# Nanobody interface with Muribacter muris pseudouridine synthase

Target, pseudouridine synthase from Muribacter muris: MKKSLVALAFLSASVFASSEPQVSQTIPQNAPVLRFGVVDTSNKIAQEVGLTYSIANKHHELCWTAFNLPFQMQNKVVEVFISPKAAQFTSAGATVAYSKDKKTHTITTMMPNRQETVGKCWRFDKNDPLGKYKVDIRVDDIIFPTQTFELVK

Starting nanobody, numbered sequentially along the chain: QVQLVESGGGLVQAGGSLRLSCAVSGRSPSIFAMGWFRQAPGKEREFVATIFLFADFALYADSVKGRFTISRDTAKNMVFLQMNSLKIEDTALYYCAVDRRYDGVNPSPGESPDYWGQGTQVTVSS

The two are predicted to dock like this:
């Protein structure tokens, strides 16, 4: 049966199916998918609003969610941000490495897998350089297409 | 803290429809995933449906695919479960559950949603 479980841990009622000795059948039924975008958090339920992050809007966050991952307790997540100018990235619990010119930041985090899903959000403010950013996301051995967003006033 | 109030349960004949609602209130970080779970007498609680921040992505238990539809109204802070073609085996206590903002620095303990409602009873008769 397809993993109807998801989004969350209770959503993981079928987790025990992943413990079968048939490791060759751990390939997900659907290919991994990444959703990436800016969300508005002014309501209690967050809403996707595109790829333009306005730092004047204190309710904007940059978020992504990866779906249809293989079952695991945790996943190694690597985010590579390429900023338009020298920047600074911090993420509690993550290892952050950066290039000499500080335009490329590699953030490595071990994140809980919640029924084939992991996700993360970022906040930006007036100290962050405005312009177009590129973001590469890898979850374990799964590499997703490069994403872009624009940080504006 | 988040508070969840389910409504819309009741008694319905097999083949009928019900729409469950979940109102979200209280102080919170924003909610990024919301779902419905159910527990029938003598059984463990099971997943029914989840809708995520990216609204065109919803997941369903195989037993309800094609019959149930999860949706949300962000302006009203509500999540809905439209249940069509109800079967006797859909009889259960239905819970709304939410997961708050997820990031690697503040993961929820275990694999359970952060907050649960009290549940609303759905009884399907022949």

All structures and effects described here are computed predictions, and no binding has been measured.

## CDR1 and CDR2

The first variant carries P29D in CDR1 and is predicted to bind more weakly than the starting nanobody, which serves as the reference. P29 has no stable target contact, yet with aspartate the nanobody cannot be placed reliably. Proline restricts the backbone, so it may help by shaping the loop.

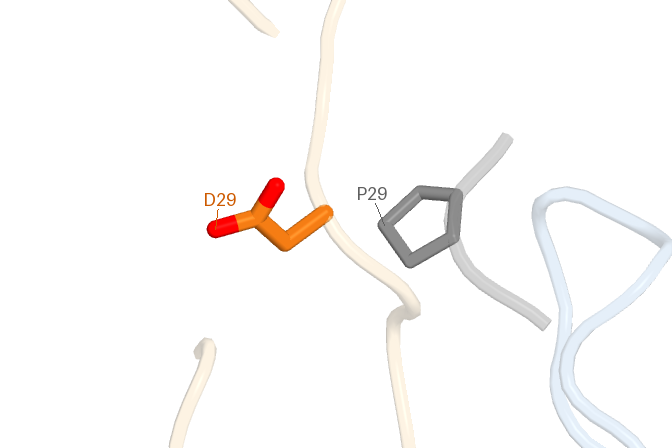
Close-up of P29D, with no target residue near enough to draw; in close-ups the old side chain is gray, the new one orange and target residues blue. These views use one predicted model apiece and draw its polar contacts as dashes; a bond that most other predictions lack is treated as absent in the text.

Combining S28I in CDR1 with D56E in CDR2 decreases predicted affinity. In the reference, S28 grazes target K44 and D56 forms a salt bridge with target R35. The variant has no dependable pose, so its new contacts are unknown, and the loss cannot be assigned to either mutation from this pair alone.

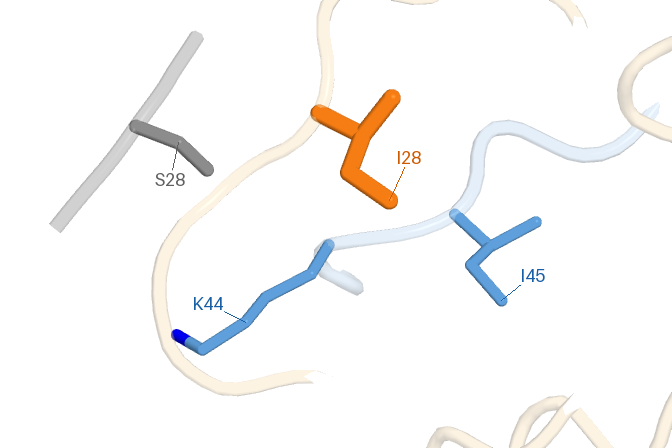
S28I beside target K44 and I45, with the variant laid onto the reference pose.

L53V and F54T in CDR2, together with E111L in CDR3, are predicted to be deleterious, and the binding mode becomes uncertain. In the reference, L53 rests against target V39, A46 and C63, while F54 lies among target R35, F36, E48, W64 and T65. E111 has no regular partner. Replacing the well-surrounded ring with a small, polar threonine is a plausible cause, although that mutation is not isolated.

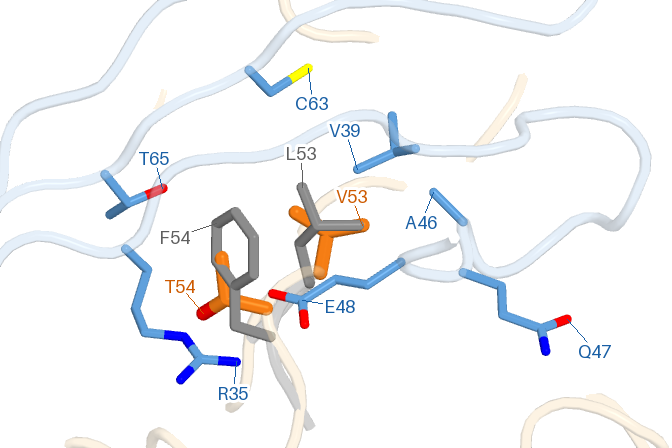
F54T and L53V with target R35, V39, A46, Q47, E48, C63 and T65.

A variant with S30G and F32L in CDR1 and F52L in CDR2 comes out behind in the prediction, leaving the starting nanobody as the reference. There, S30 hydrogen-bonds to the backbone of target T41 and N43, F32 covers target A46, C63 and C121, and F52 meets target F67 and T117. Glycine removes the hydroxyl, and leucines offer less flat surface than rings. Any of these losses could matter, and the variant yields no trustworthy complex to inspect.

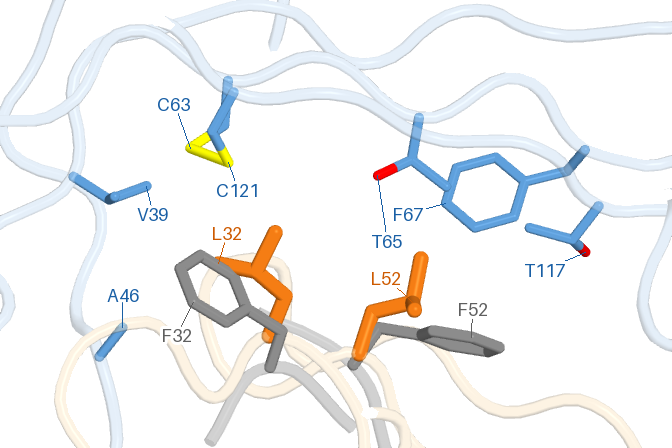
F32L and F52L with target V39, A46, C63, T65, F67, T117 and C121.

## CDR2 and CDR3 around target R35 and F67

With L53V and D56E in CDR2 and S108D in CDR3, predicted affinity increases, and this variant becomes the reference. In a shifted pose, V53 keeps the contacts with target V39 and A46 and exchanges C63 for Q47. E56 retains the salt bridge to target R35 and also lies against that residue, perhaps thanks to its extra methylene, though it approaches the like-charged target E48. Position 108 loses its backbone hydrogen bond to target R114 and gains no stable replacement. No single mutation can be credited, but L53V and D56E, both present in earlier weaker variants, are evidently tolerated here.

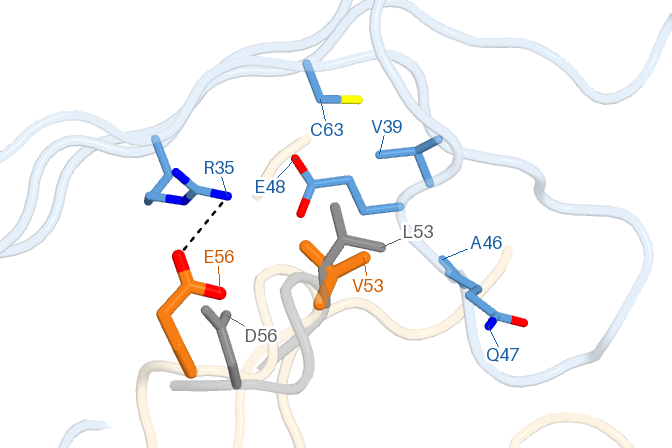
L53V and D56E with target R35, V39, A46, Q47, E48 and C63.

L59P in CDR2 plus S112G in CDR3 is predicted to be neutral, and neither is retained. L59 has no consistent contact and P59 only brushes target F67, while position 112 skims target R114 before and after. The pose moves and binder F54 reaches target V39, but the mutated sites seem too peripheral in this pose to matter much.

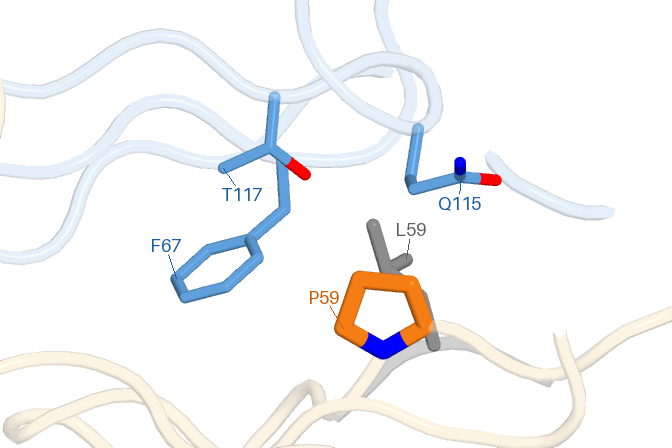
L59P near target F67, Q115 and T117, with the old binder laid onto the new pose.

F52H in CDR2 and D108I in CDR3 together are predicted to strengthen binding, and both pass into the reference. H52 keeps a ring against target F67 and adds target T65, whose hydroxyl may suit a more polar neighbor. I108 leans on target T117, whereas aspartate had no lasting partner. As the pose adjusts, binder F32 gains target T41, binder F54 gains target V39, and binder E56 moves clear of target E48, although binder Y102 loses target G119. Fuller packing and less repulsion probably contribute, with the credit belonging to the pair.

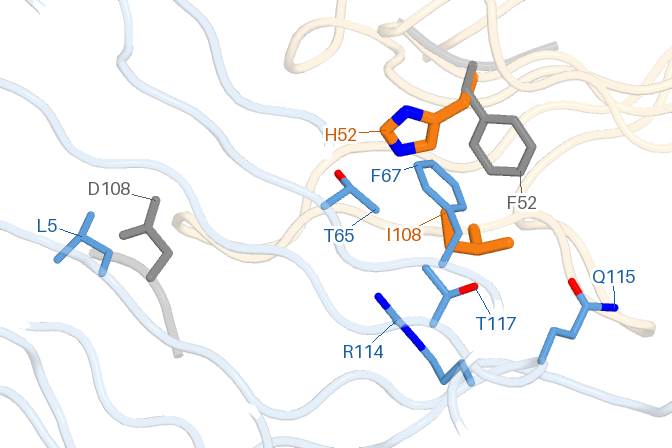
F52H and D108I with target L5, T65, F67, R114, Q115 and T117.

## Loop positions near target K44, V33 and Q115

Introducing G26W in CDR1 and G110L in CDR3 sharply decreases predicted affinity, so both glycines stay. The backbone of G26 hydrogen-bonds to target K44, and G110 lightly touches target Q115. No reliable arrangement emerges for the variant. Bulky side chains may not fit, or the loops may need backbone angles that favor glycine.

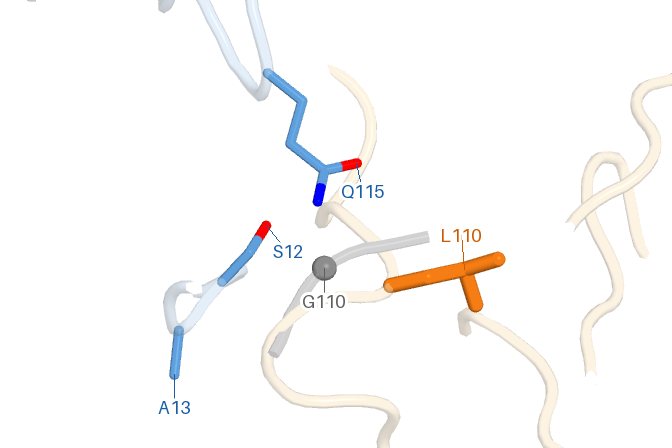
G110L near target S12, A13 and Q115, with the variant laid onto the reference pose.

The CDR2 mutation F57R is predicted to weaken binding and is not kept. F57 sits against target V33 and F67, whereas arginine finds no stable contact. In the altered pose, binder F32, V53 and F54 lose target T41, V39 and F36, respectively, while binder F54 gains target G37 and binder V105 gains target P112. A charged side chain probably suits this hydrophobic patch poorly, and the disturbance appears to spread to CDR1.

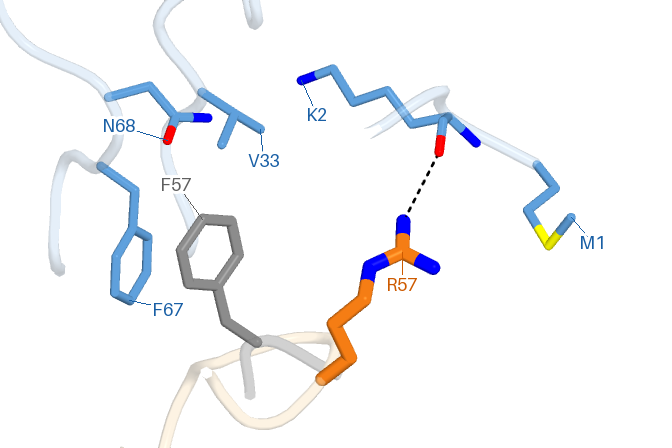
F57R with target M1, K2, V33, F67 and N68.

P109N in CDR3 comes out behind in the prediction, and proline remains. Marginal contact with target Q115 gives way to equally marginal contact with target R114, and the shifted pose even separates binder R101 from the like-charged target R123. These contacts do not explain the loss; reduced loop rigidity is one possibility.

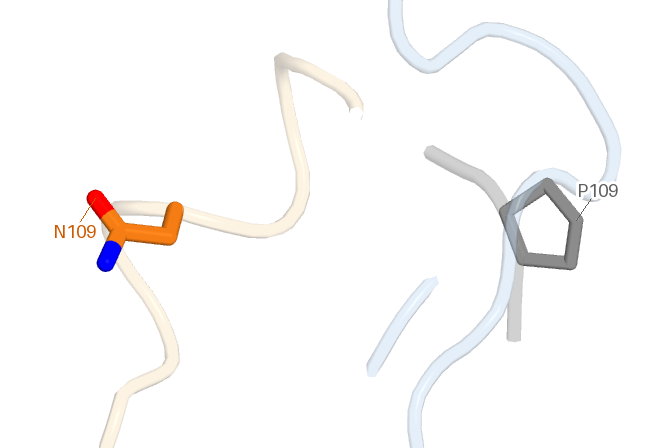
P109N, with the old binder laid onto the new pose and no target residue near enough to draw.

For P29D, F57R and V105F, one in each CDR, predicted binding is much weaker, and the reference stands. The variant cannot be positioned with confidence. It replaces the non-contacting CDR1 proline, the ring that meets target V33 and F67, and a valine resting on target M111. P29D and F57R were each unfavorable alone, so their costs may accumulate; the share of V105F is unknown.

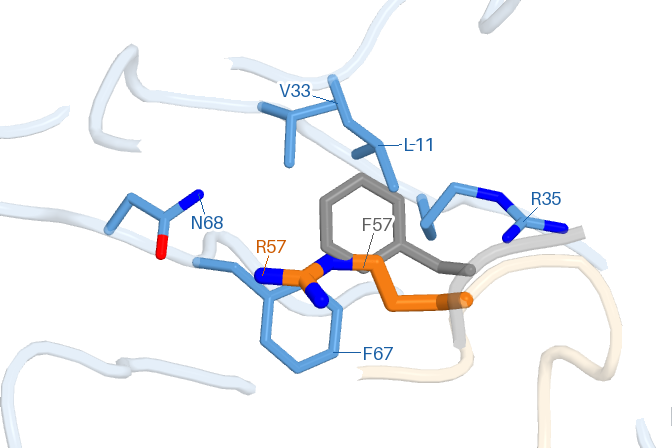
F57R with target L11, V33, R35, F67 and N68.

## The target's N-terminal segment and the K44 loop

P107S in CDR3 is predicted to be beneficial and joins the reference. Proline only grazes target R114, while serine, in a shifted pose, makes a backbone hydrogen bond to target S12. Binder R101 also moves away from target R123. Replacing proline frees a backbone NH and relaxes the chain, which may help CDR3 meet the target's N-terminal segment. The contrast with positions 29 and 109 suggests that each proline needs judging in its own setting.

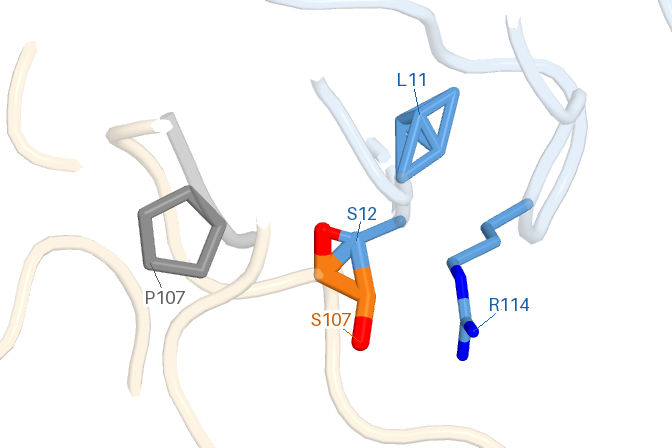
P107S with target L11, S12 and R114.

S28I on its own in CDR1 greatly decreases predicted affinity and is dropped. S28 has no persistent contact in this reference, and isoleucine adds packing against target K44. However, the pose changes, binder framework residue V24 loses target I45, and binder R101 returns to the vicinity of target R123. The branched side chain may disturb the fit of CDR1, so an added contact need not be a net gain.

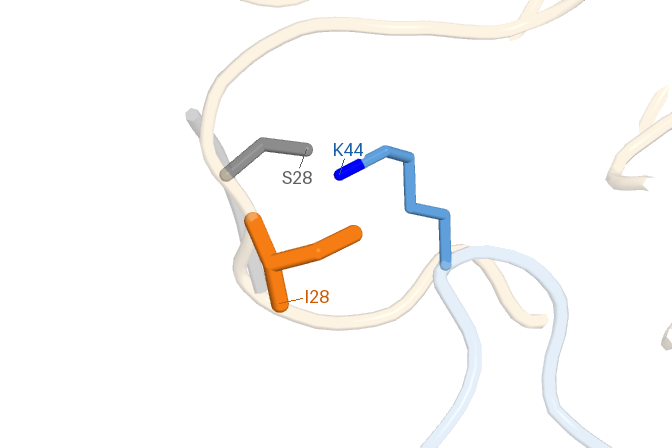
S28I beside target K44, with the old binder laid onto the new pose.

With N106T in CDR3, predicted binding is weaker, so asparagine stays. The pose shifts, and a glancing contact with target S12 is replaced by glancing contacts with target R114 and Q115. These offer little explanation, though a β-branched threonine might favor a different loop shape.

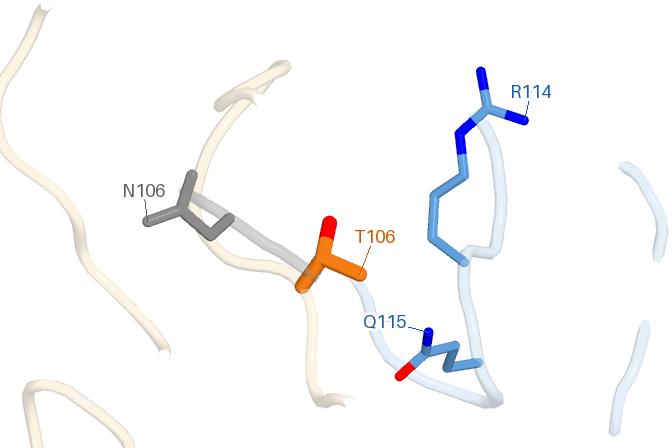
N106T near target R114 and Q115, with the old binder laid onto the new pose.

F57R in CDR2 combined with V105F and N106T in CDR3 is predicted to be strongly deleterious, and none is adopted. In the reference, F57 now shares a backbone hydrogen bond with target S14 and nestles among target S14, V33, R35 and F67. V105 contacts target G119, and N106 brushes target S12. In the variant's shifted pose, none of the three positions holds a stable contact. The result agrees with the separate costs of F57R and N106T, while V105F remains untested alone.

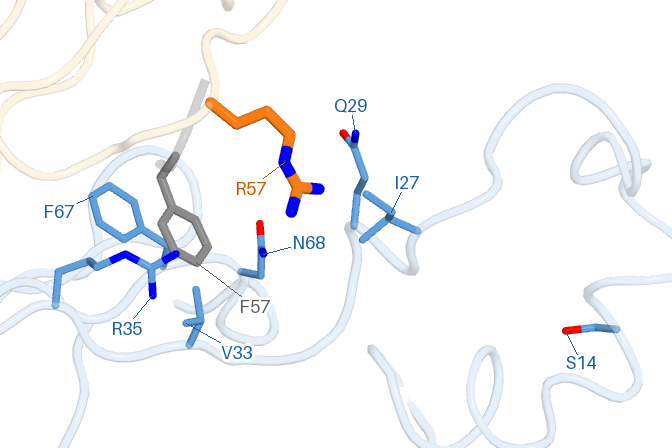
F57R with target S14, I27, Q29, V33, R35, F67 and N68.

## The whole interface

The best design carries F52H, L53V, D56E, P107S and S108I, the last reached by way of aspartate. It comes out far ahead of the starting nanobody in the prediction, with moderate confidence in the modelled interface.

Final nanobody: QVQLVESGGGLVQAGGSLRLSCAVSGRSPSIFAMGWFRQAPGKEREFVATIHVFAEFALYADSVKGRFTISRDTAKNMVFLQMNSLKIEDTALYYCAVDRRYDGVNSIPGESPDYWGQGTQVTVSS

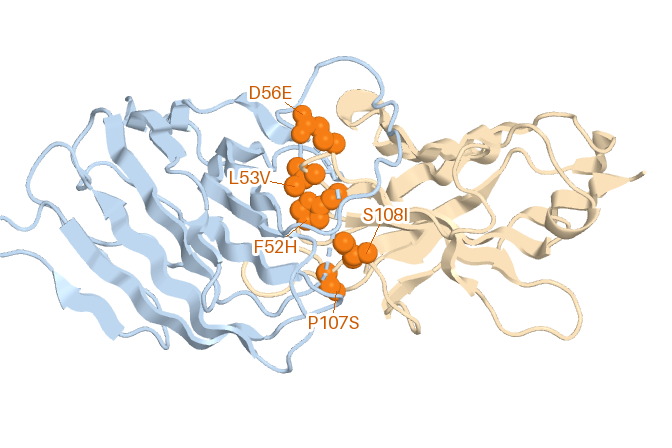
The final complex, with the target pale blue, the binder pale orange and side chains that differ from the start as orange spheres.

On the target's strands, the predictions favor rings and compact hydrophobic side chains. Binder F32 and V53 cover the area around target V39, binder F54 spans target F36, W64 and T65, and binder F57 covers target V33 and F67. Binder H52 and I108, favored as a pair, also meet target F67, and an acidic residue at binder position 56 pairs with target R35.

Along the target's loops, the predictions favor keeping backbone hydrogen bonds. Binder G26, S30 and I31, with framework T74 and N77, hold the target stretch from T41 to Q47. Binder residues 55 to 57 bond to target S14, and binder S107 and I108 to target S12, with serine preferred over proline at 107.

In the binder, the predictions argue against arginine at 57, isoleucine at 28, threonine at 106, aspartate at 29 and asparagine at 109. Shrinking the rings at 32, 52 and 54 or enlarging G26 and G110 also looks unfavorable, though that evidence comes only from combined mutations.